The target is an endonuclease, or possibly one domain of it, from a bacterium of the candidate phyla: MYYVYILRSGSNNKYYIGYTSDLNQRIKSHNSGRNKSTKVGIPWKVVHNEQFEDKKSAWLREKQIKDYKGGEAFKKLINGGVA

The starting binder is a nanobody (VHH), numbered sequentially along its chain: QVQLVETGGGLVQPGGSLKLSCAASGSISSDTIWGWYRQAPGKQRELVATMFGGGDTVSEDSVKGRFTISRDNAKNTVYLQMNSLKPEDTAVYYCNAKVVGPSPRNYWGQGTQVTVSS

This is the structural model for those sequences.
């Protein structure tokens, strides 16, 4: 099982897009300060995730979401994902 | 709630063709991600093909050039055209629909058997 996820920073309101086979562990890792690319945005909250049974589809979906560049298609995914 | 029903499986000779259909019984958006997966006895379920919203596709290397995923939005149906079938294509084929948006939903069909044997 693979997860394509979008995080939103509570400190700078930026978004981070990734994929992983273990979503809970990955989110803890981002919020622990061990990931240089996301350290400055702690705390991170999951605002969207999608499940895939295969790595190939998950990888391409992550690339597709990154290619939205925060546009209309991206906004559709994260609307309603705020806690 | 969405239900998926696969049809079109059966017994075919090597080199033959089949077209699988997967009809959805609920409202499905055009940005839904459709997939076909297959599982042979004693093997893990594997990707056959995925179609993303906007029409981008990905497929397993062993089926490229032989299998084509397509959709008919008016009928809420996705297809898998299977050409040049080989005995190693024998499996149960599953339809998958991933409804995207702020509350994603993931739906599976019950599967349809495809057997390629002479």
């Amino acid at each position: 099982m693979y997860y394509v996820y979008i995080l939103r920073s509570g400190s700078n309101n930026k978004y981070y897009i990734g994929y992983t086979s273990d979503l809970n562990q990955r989110i803890k890792s981002h919020n622990s300060g061990r990931n240089k690319s996301t350290k400055v945005g702690i705390p991170w909250k999951v605002v969207h995730n999608e499940q895939f049974e295969d790595k190939k589809s998950a990888w391409l979906r992550e690339k597709q979401i990154k290619d939205y560049k925060g546009g209309e298609a991206f906004k559709k995914l994260i609307n309603g994902g705020v806690a | 709630q969405v239900q998926l029903v696969e049809t079109g499986g059966g017994l075919v000779q090597p080199g033959g063709s089949l077209k699988l259909s997967c009809a959805a019984s609920g409202s499905i958006s055009s940005d839904t991600i459709w997939g076909w997966y297959r599982q042979a006895p004693g093997k893990q379920r594997e990707l056959v093909a995925t179609m993303f919203g906007g029409g981008d596709t990905v497929s397993e290397d062993s089926v490229k050039g032989r299998f084509t995923i397509s959709r008919d939005n008016a009928k809420n149906t996705v297809y898998l055209q299977m050409n040049s079938l080989k005995p190693e294509d024998t499996a149960v084929y599953y339809c998958n629909a991933k409804v995207v948006g702020p509350s994603p939903r993931n739906y599976w069909g019950q599967g349809t058997q495809v057997t390629v044997s002479s």

The site centers on a target strand (His48 to Phe52), a short acidic loop (Glu53, Asp54) and the helix carrying Lys56, Ser57, Leu60, Arg61 and Gln64. The nanobody meets it with all three CDR loops and part of its framework. Every structure and outcome here is a prediction of the interface, untested by experiment.

## Positions 98 and 104

What comes of glutamate in place of Lys98 and leucine in place of Pro104, both in CDR3? The mutant underperforms badly in silico and has no reliable pose. Lys98 had rested on target Phe52, and Pro104 on target His48. Reversing a charge near the acidic loop could cause repulsion, while losing proline may loosen CDR3.

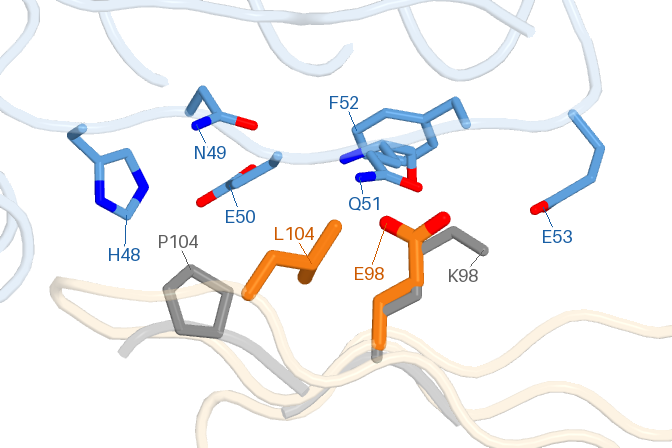
Glu98 and Leu104 are overlaid on the earlier pose beside target His48 to Glu53, with old side chains gray, new ones orange and the target blue. Each close-up shows one of several predicted models, with close polar atoms joined by dashes; only those that persist from model to model count as bonds in the text.

## Positions 31 and 58

How does the binder fare with asparagine in place of Asp31 and leucine in place of Val58? The pair is computed to be strongly unfavorable, leaving the pose uncertain. Neutral asparagine cannot keep the CDR1 salt bridge to target Lys76. Leucine may also be too long where valine fits against target Lys56 and Leu60.

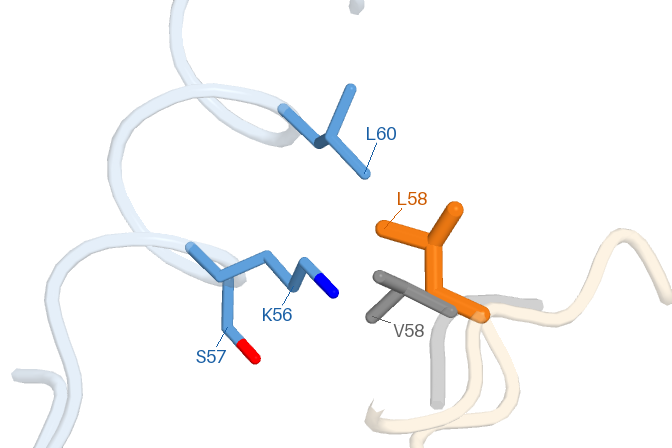
Leu58 is overlaid on the earlier pose near target Lys56, Ser57 and Leu60.

## Positions 52 and 56

What about leucine in place of Phe52 and asparagine in place of Asp56, both in CDR2? This mutant outperforms the start in silico, and both replacements carry forward. The binder's phenylalanine spanned target Ser57, Leu60, Arg61 and Gln64, whereas leucine touches only Leu60 and Gln64. Asn56 grazes target Leu60, where aspartate had no lasting contact. A smaller hydrophobe and one less charge may suit this helix face, though their contributions cannot be separated.

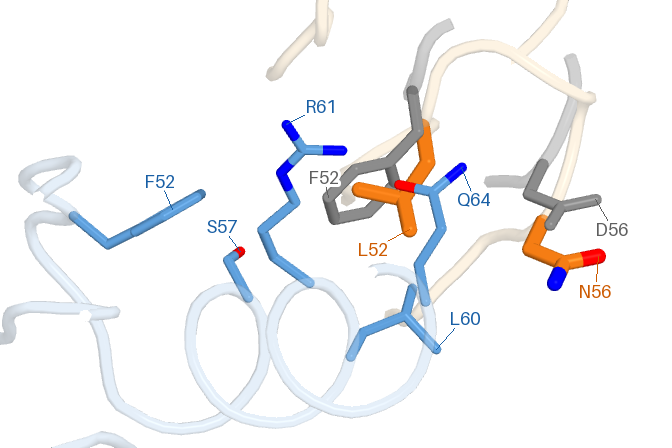
Leu52 and Asn56 are shown with target Ser57, Leu60, Arg61 and Gln64.

## Positions 98 and 101

What follows from glycine in place of Lys98 and valine in place of Gly101? The mutant falls far behind the best design so far in silico, with no dependable pose. Glycine removes the side chain lying on target Phe52. Valine adds branched bulk where CDR3 only brushed target His48, Lys76 and Leu77, and may strain the loop.

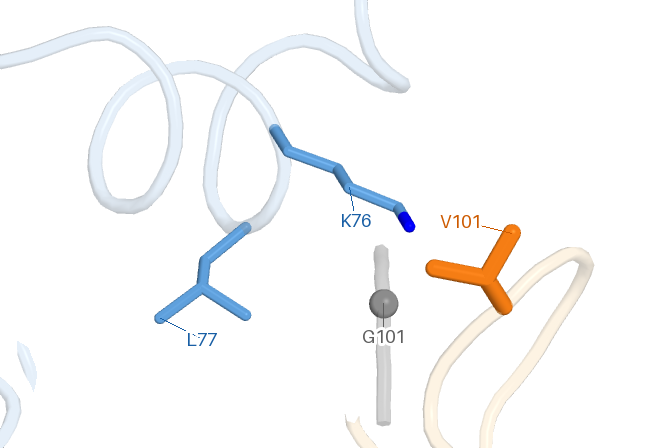
Val101 is overlaid on the earlier pose near target Lys76 and Leu77.

## Positions 31 and 101

How do proline in place of Asp31 and serine in place of Gly101 perform? They are computed to be highly unfavorable, and the binder's placement becomes unclear. Proline forfeits the salt bridge to target Lys76 and restricts CDR1. Even serine could disturb CDR3 if position 101 needs a backbone shape that only glycine adopts easily.

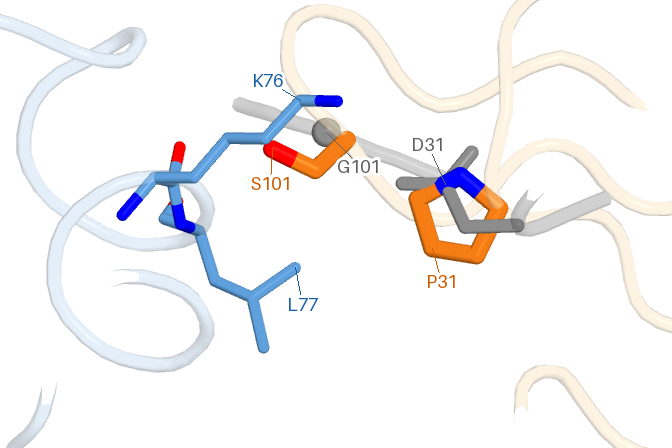
Pro31 and Ser101 are overlaid on the earlier pose near target Lys76 and Leu77.

## Positions 57 and 101

What is the effect of isoleucine in place of Thr57 and arginine in place of Gly101? The mutant underperforms by a wide margin in silico and lacks a credible pose. Thr57 only skimmed target Leu60, so its contacts explain little. Arginine brings bulk and positive charge toward target Lys76, although a need for glycine would better cover all three substitutes at 101.

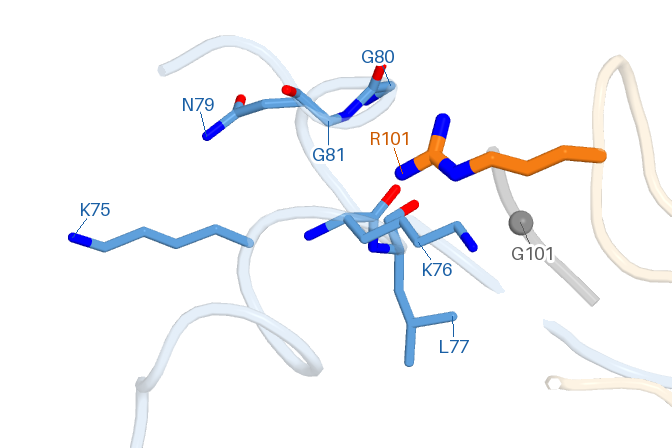
Arg101 is overlaid on the earlier pose near target Lys75 to Leu77 and Asn79 to Gly81.

## Positions 33 and 54

What happens with methionine in place of Ile33 and proline in place of Gly54? The result is computed to be very unfavorable, without a settled pose. Ile33 in CDR1 sat against target Phe52 and Arg61, and flexible methionine may fill that space less snugly. Gly54 had no persistent contact, but proline could distort CDR2.

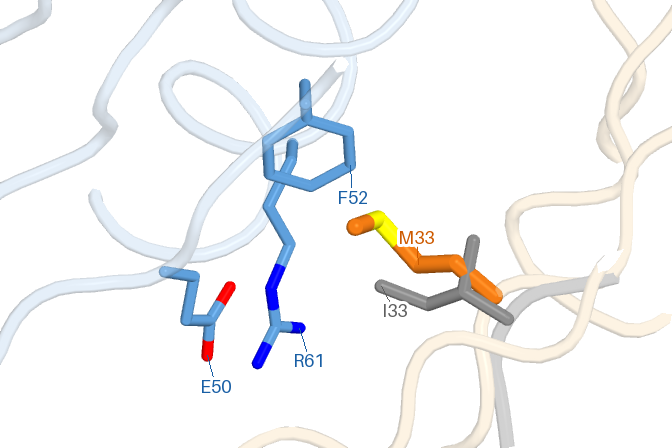
Met33 is overlaid on the earlier pose near target Glu50, Phe52 and Arg61.

## Positions 33 and 104

Where do leucine in place of Ile33 and alanine in place of Pro104 lead? In silico, the mutant greatly underperforms. The binder shifts, and residue 33 leaves target Phe52 and Arg61 for Glu50. Residue 104 moves from target His48 to Asn49 and Gln51, making a backbone hydrogen bond to the latter.

Binder Leu52 gains a backbone hydrogen bond to target Arg61, and Val100 meets target His48 and Glu50. However, binder Leu47 loses target Lys56, and Thr50 loses its hydrogen bond and packing with target Ser57. The new contacts apparently cannot make up for that hold on the helix.

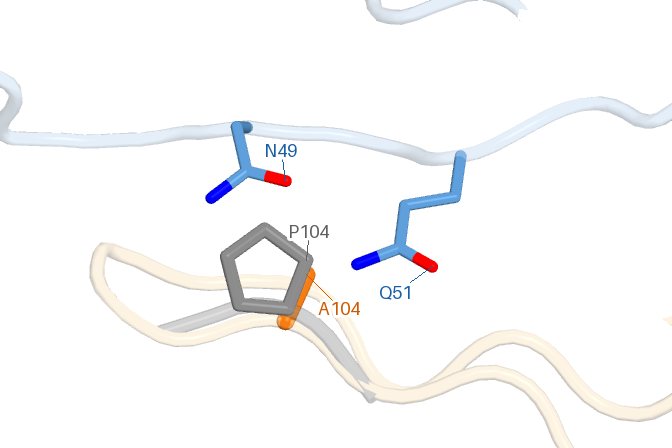
Ala104 is shown near target Asn49 and Gln51, with the old binder overlaid on the new pose.

## Positions 33 and 104 again

How about arginine in place of Ile33 and glycine in place of Pro104? This combination is computed to be deeply unfavorable and yields no trustworthy pose. Arginine puts a positive charge where isoleucine touched the similarly charged target Arg61. Glycine gives up the ring that lay on target His48 and probably makes CDR3 floppier.

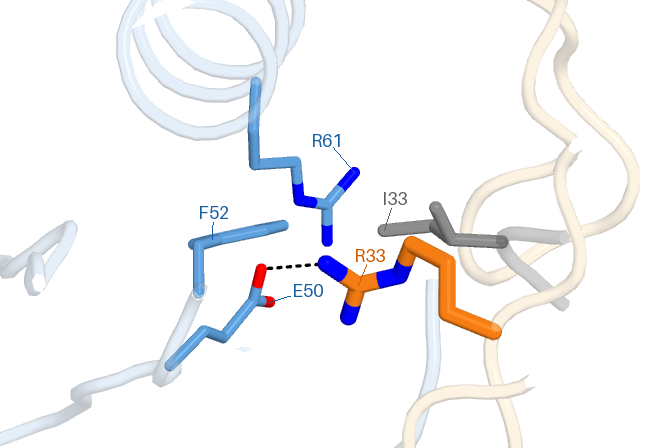
Arg33 is shown with target Glu50, Phe52 and Arg61.

## Positions 52 and 104

What results from arginine in place of Leu52 and arginine in place of Pro104? The mutant underperforms severely in silico, its pose unresolved. Two nonpolar contacts are at stake, one with target Leu60 and Gln64 and one with target His48. Long, charged side chains are probably costly to bury there.

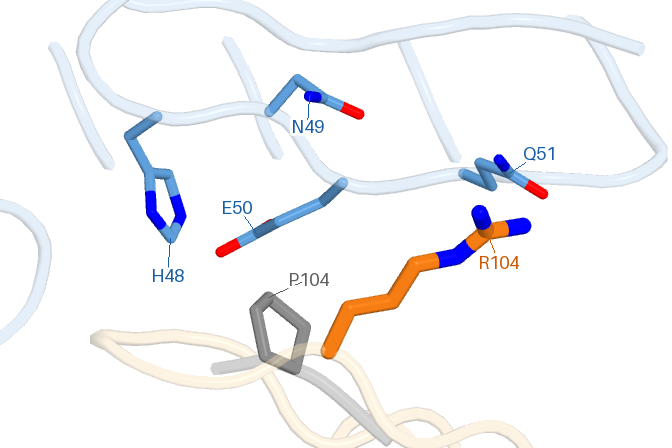
Arg104 is overlaid on the earlier pose beside target His48 to Gln51.

## Positions 59 and 98

How do threonine in place of Ser59 and arginine in place of Lys98 fare? They are computed to be markedly unfavorable, and no clear pose emerges. Ser59 bonded to target Lys56 through its backbone, which threonine shares, and arginine retains the charge lysine held beside target Phe52. The contacts do not explain the loss, though the extra bulk may matter.

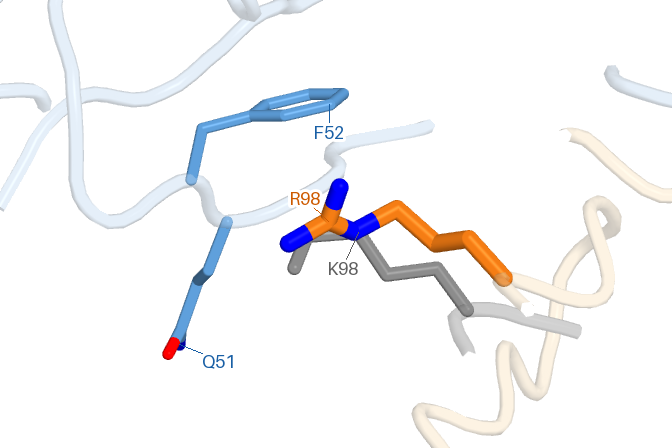
Arg98 is shown with target Gln51 and Phe52.

## Positions 53 and 104

What do arginine in place of Gly53 and glycine in place of Pro104 bring? The mutant trails far behind in silico, with no convincing pose. Gly53 lay just within reach of target Gln64, so arginine may crowd the helix and repel target Arg61. The proline contact with target His48 is also given up.

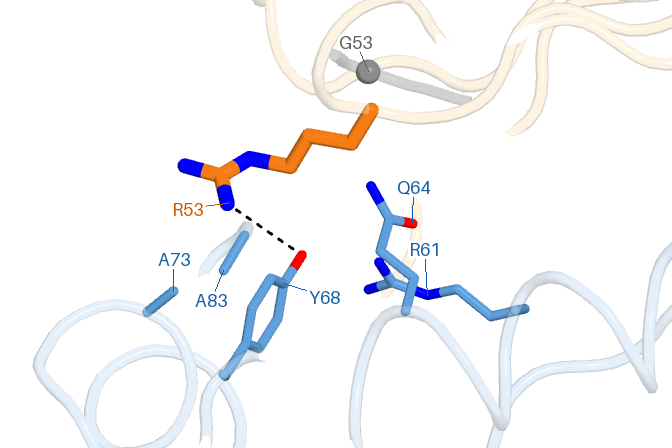
Arg53 is shown with target Arg61, Gln64 and Tyr68.

## Positions 52 and 104 again

What of phenylalanine in place of Leu52, together with glycine in place of Pro104? The mutant is computed to be far less favorable, and its pose is doubtful. Phenylalanine trades leucine's fit on target Leu60 and Gln64 for a larger ring, but the starting design docked with that ring. Suspicion therefore leans toward Gly104, which leaves no side chain for the target strand.

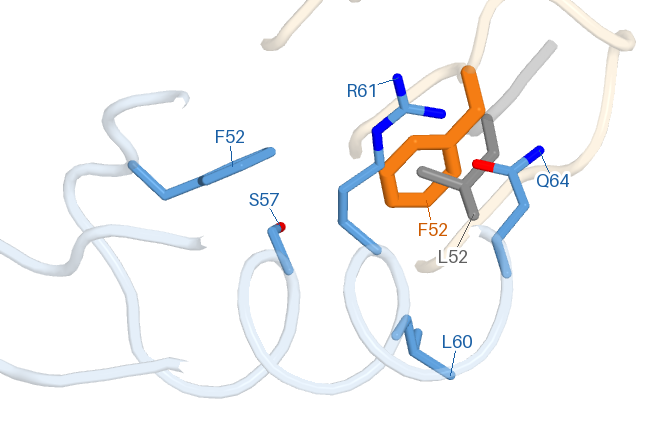
Binder Phe52 is shown with target Ser57, Leu60, Arg61 and Gln64.

## Positions 104 and 106

How does CDR3 respond to phenylalanine in place of Pro104 and serine in place of Asn106? The mutant outperforms the best design so far in silico, and both replacements are kept. Residue 104 exchanges target His48 for packing against Glu50 and Gln51, whose side-chain carbons can support a flat ring. Ser106 lightly touches target Glu53, where asparagine had no stable contact, and binder Lys98 gains a salt bridge to that glutamate. The pair may seat CDR3 better along the strand, but neither is tried alone.

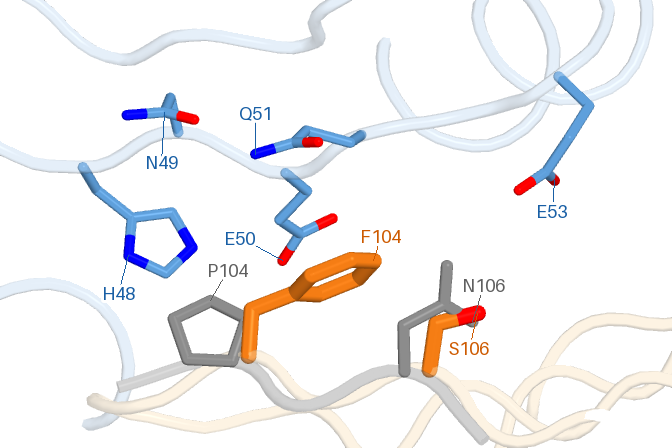
Phe104 and Ser106 are shown with target His48 to Gln51 and Glu53.

## Positions 52 and 104 revisited

What changes with asparagine in place of Leu52 and lysine in place of Phe104? The mutant underperforms heavily in silico. Asn52 still packs against target Leu60 and Gln64 and adds a hydrogen bond to the Leu60 backbone. Lys104 only grazes target Asn49 and Glu50, losing the ring's packing.

Binder Thr50 slides from target Ser57 to Lys56 and Leu60, and Asn56 reaches target Lys63. Meanwhile, framework Tyr37 and Leu47 lose their packing on target Glu53 and Asp54, respectively. An extra hydrogen bond seems a poor exchange for these losses.

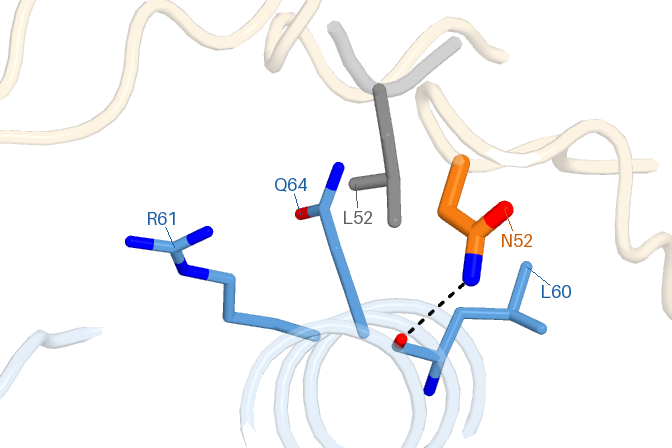
Asn52 is shown with target Leu60, Arg61 and Gln64.

## Positions 33 and 58

What follows from phenylalanine in place of Ile33 and lysine in place of Val58? The pair is computed to be sharply unfavorable, with no reliable placement. The ring may overfill isoleucine's niche against target Phe52 and Arg61. Lysine swaps compact packing on target Lys56 and Leu60 for a charge that Lys56 could repel.

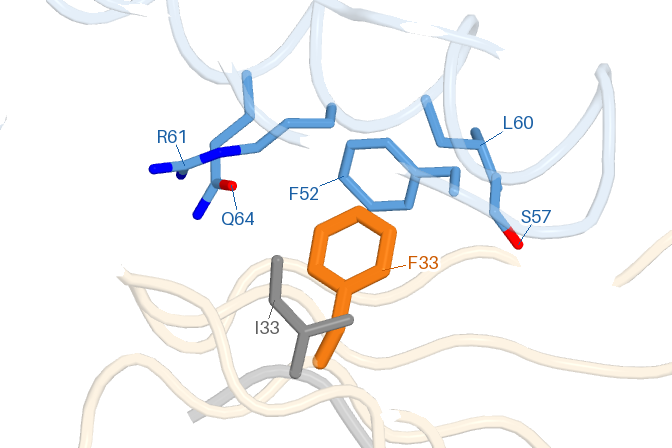
Phe33 is shown with target Phe52, Leu60 and Arg61.

## Positions 53 and 102

How do leucine in place of Gly53 and threonine in place of Pro102 perform? In silico they underperform dramatically, leaving the pose undetermined. In the best design so far, the Gly53 backbone hydrogen-bonds to target Gln64, and a large side chain may block that approach. Threonine lacks the rigid ring with which Pro102 rests on target Gly80.

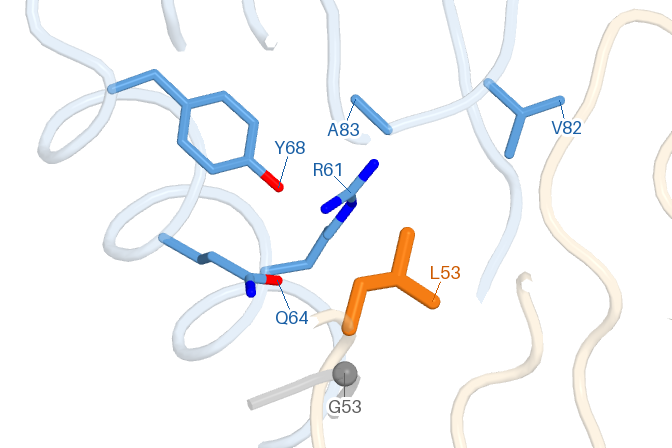
Leu53 is shown with target Arg61, Gln64 and Tyr68.

## Positions 96 and 98

What comes of histidine in place of Asn96 and asparagine in place of Lys98? The mutant is computed to be strongly unfavorable and finds no firm pose. Asparagine cannot form lysine's salt bridge to target Glu53 and may be too short to cover target Phe52. Histidine adds bulk where Asn96 just brushed that same glutamate.

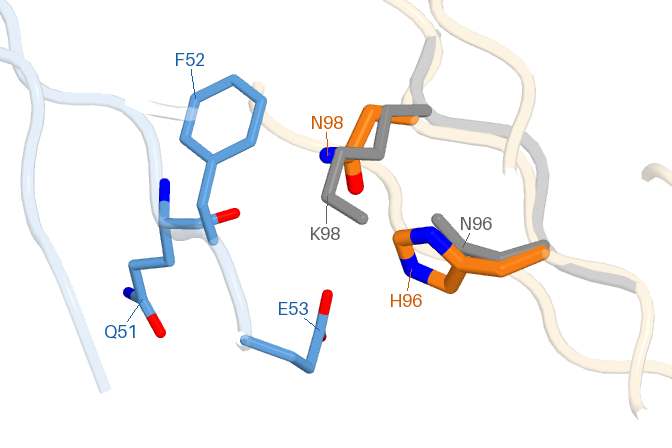
Asn98 and His96 are overlaid on the earlier pose near target Gln51, Phe52 and Glu53.

## The resulting design

The best design overall carries Leu52, Asn56, Phe104 and Ser106. It far outperforms the start in silico, with a confidently predicted interface: QVQLVETGGGLVQPGGSLKLSCAASGSISSDTIWGWYRQAPGKQRELVATMLGGGNTVSEDSVKGRFTISRDNAKNTVYLQMNSLKPEDTAVYYCNAKVVGPSFRSYWGQGTQVTVSS

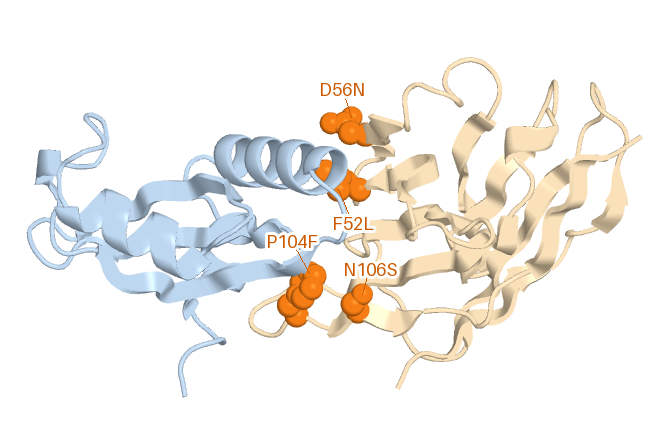
The final complex shows the target in pale blue, the binder in pale orange and the changed side chains as orange spheres.

## What this target wants

Along the target helix, the predictions favor compact hydrophobes: binder Ile33 against Phe52 and Arg61, Leu52 against Leu60 and Gln64, and Val58 against Lys56 and Leu60. Hydrogen bonds run from binder Thr50 to target Ser57, from the Gly53 backbone to target Gln64, and from the Ser59 backbone to target Lys56.

Along the strand and acidic loop, they favor an aromatic ring at binder position 104, paired with Ser106, and a lysine at 98 that both covers target Phe52 and bridges to Glu53. Binder Pro102 rests on target Gly80. The framework also carries the interface, with Tyr37, Leu47 and Trp108 meeting the acidic loop and Asp61 forming a salt bridge to target Lys56.

The predictions argue against replacing binder Ile33 or Lys98, even conservatively, and against giving Gly53 or Gly101 a side chain. They also disfavor polar or charged residues at 52, longer ones at 58, and tiny or positively charged ones at 104. Because every mutant pairs two replacements, these preferences are inferences, best supported where several substitutes point the same way.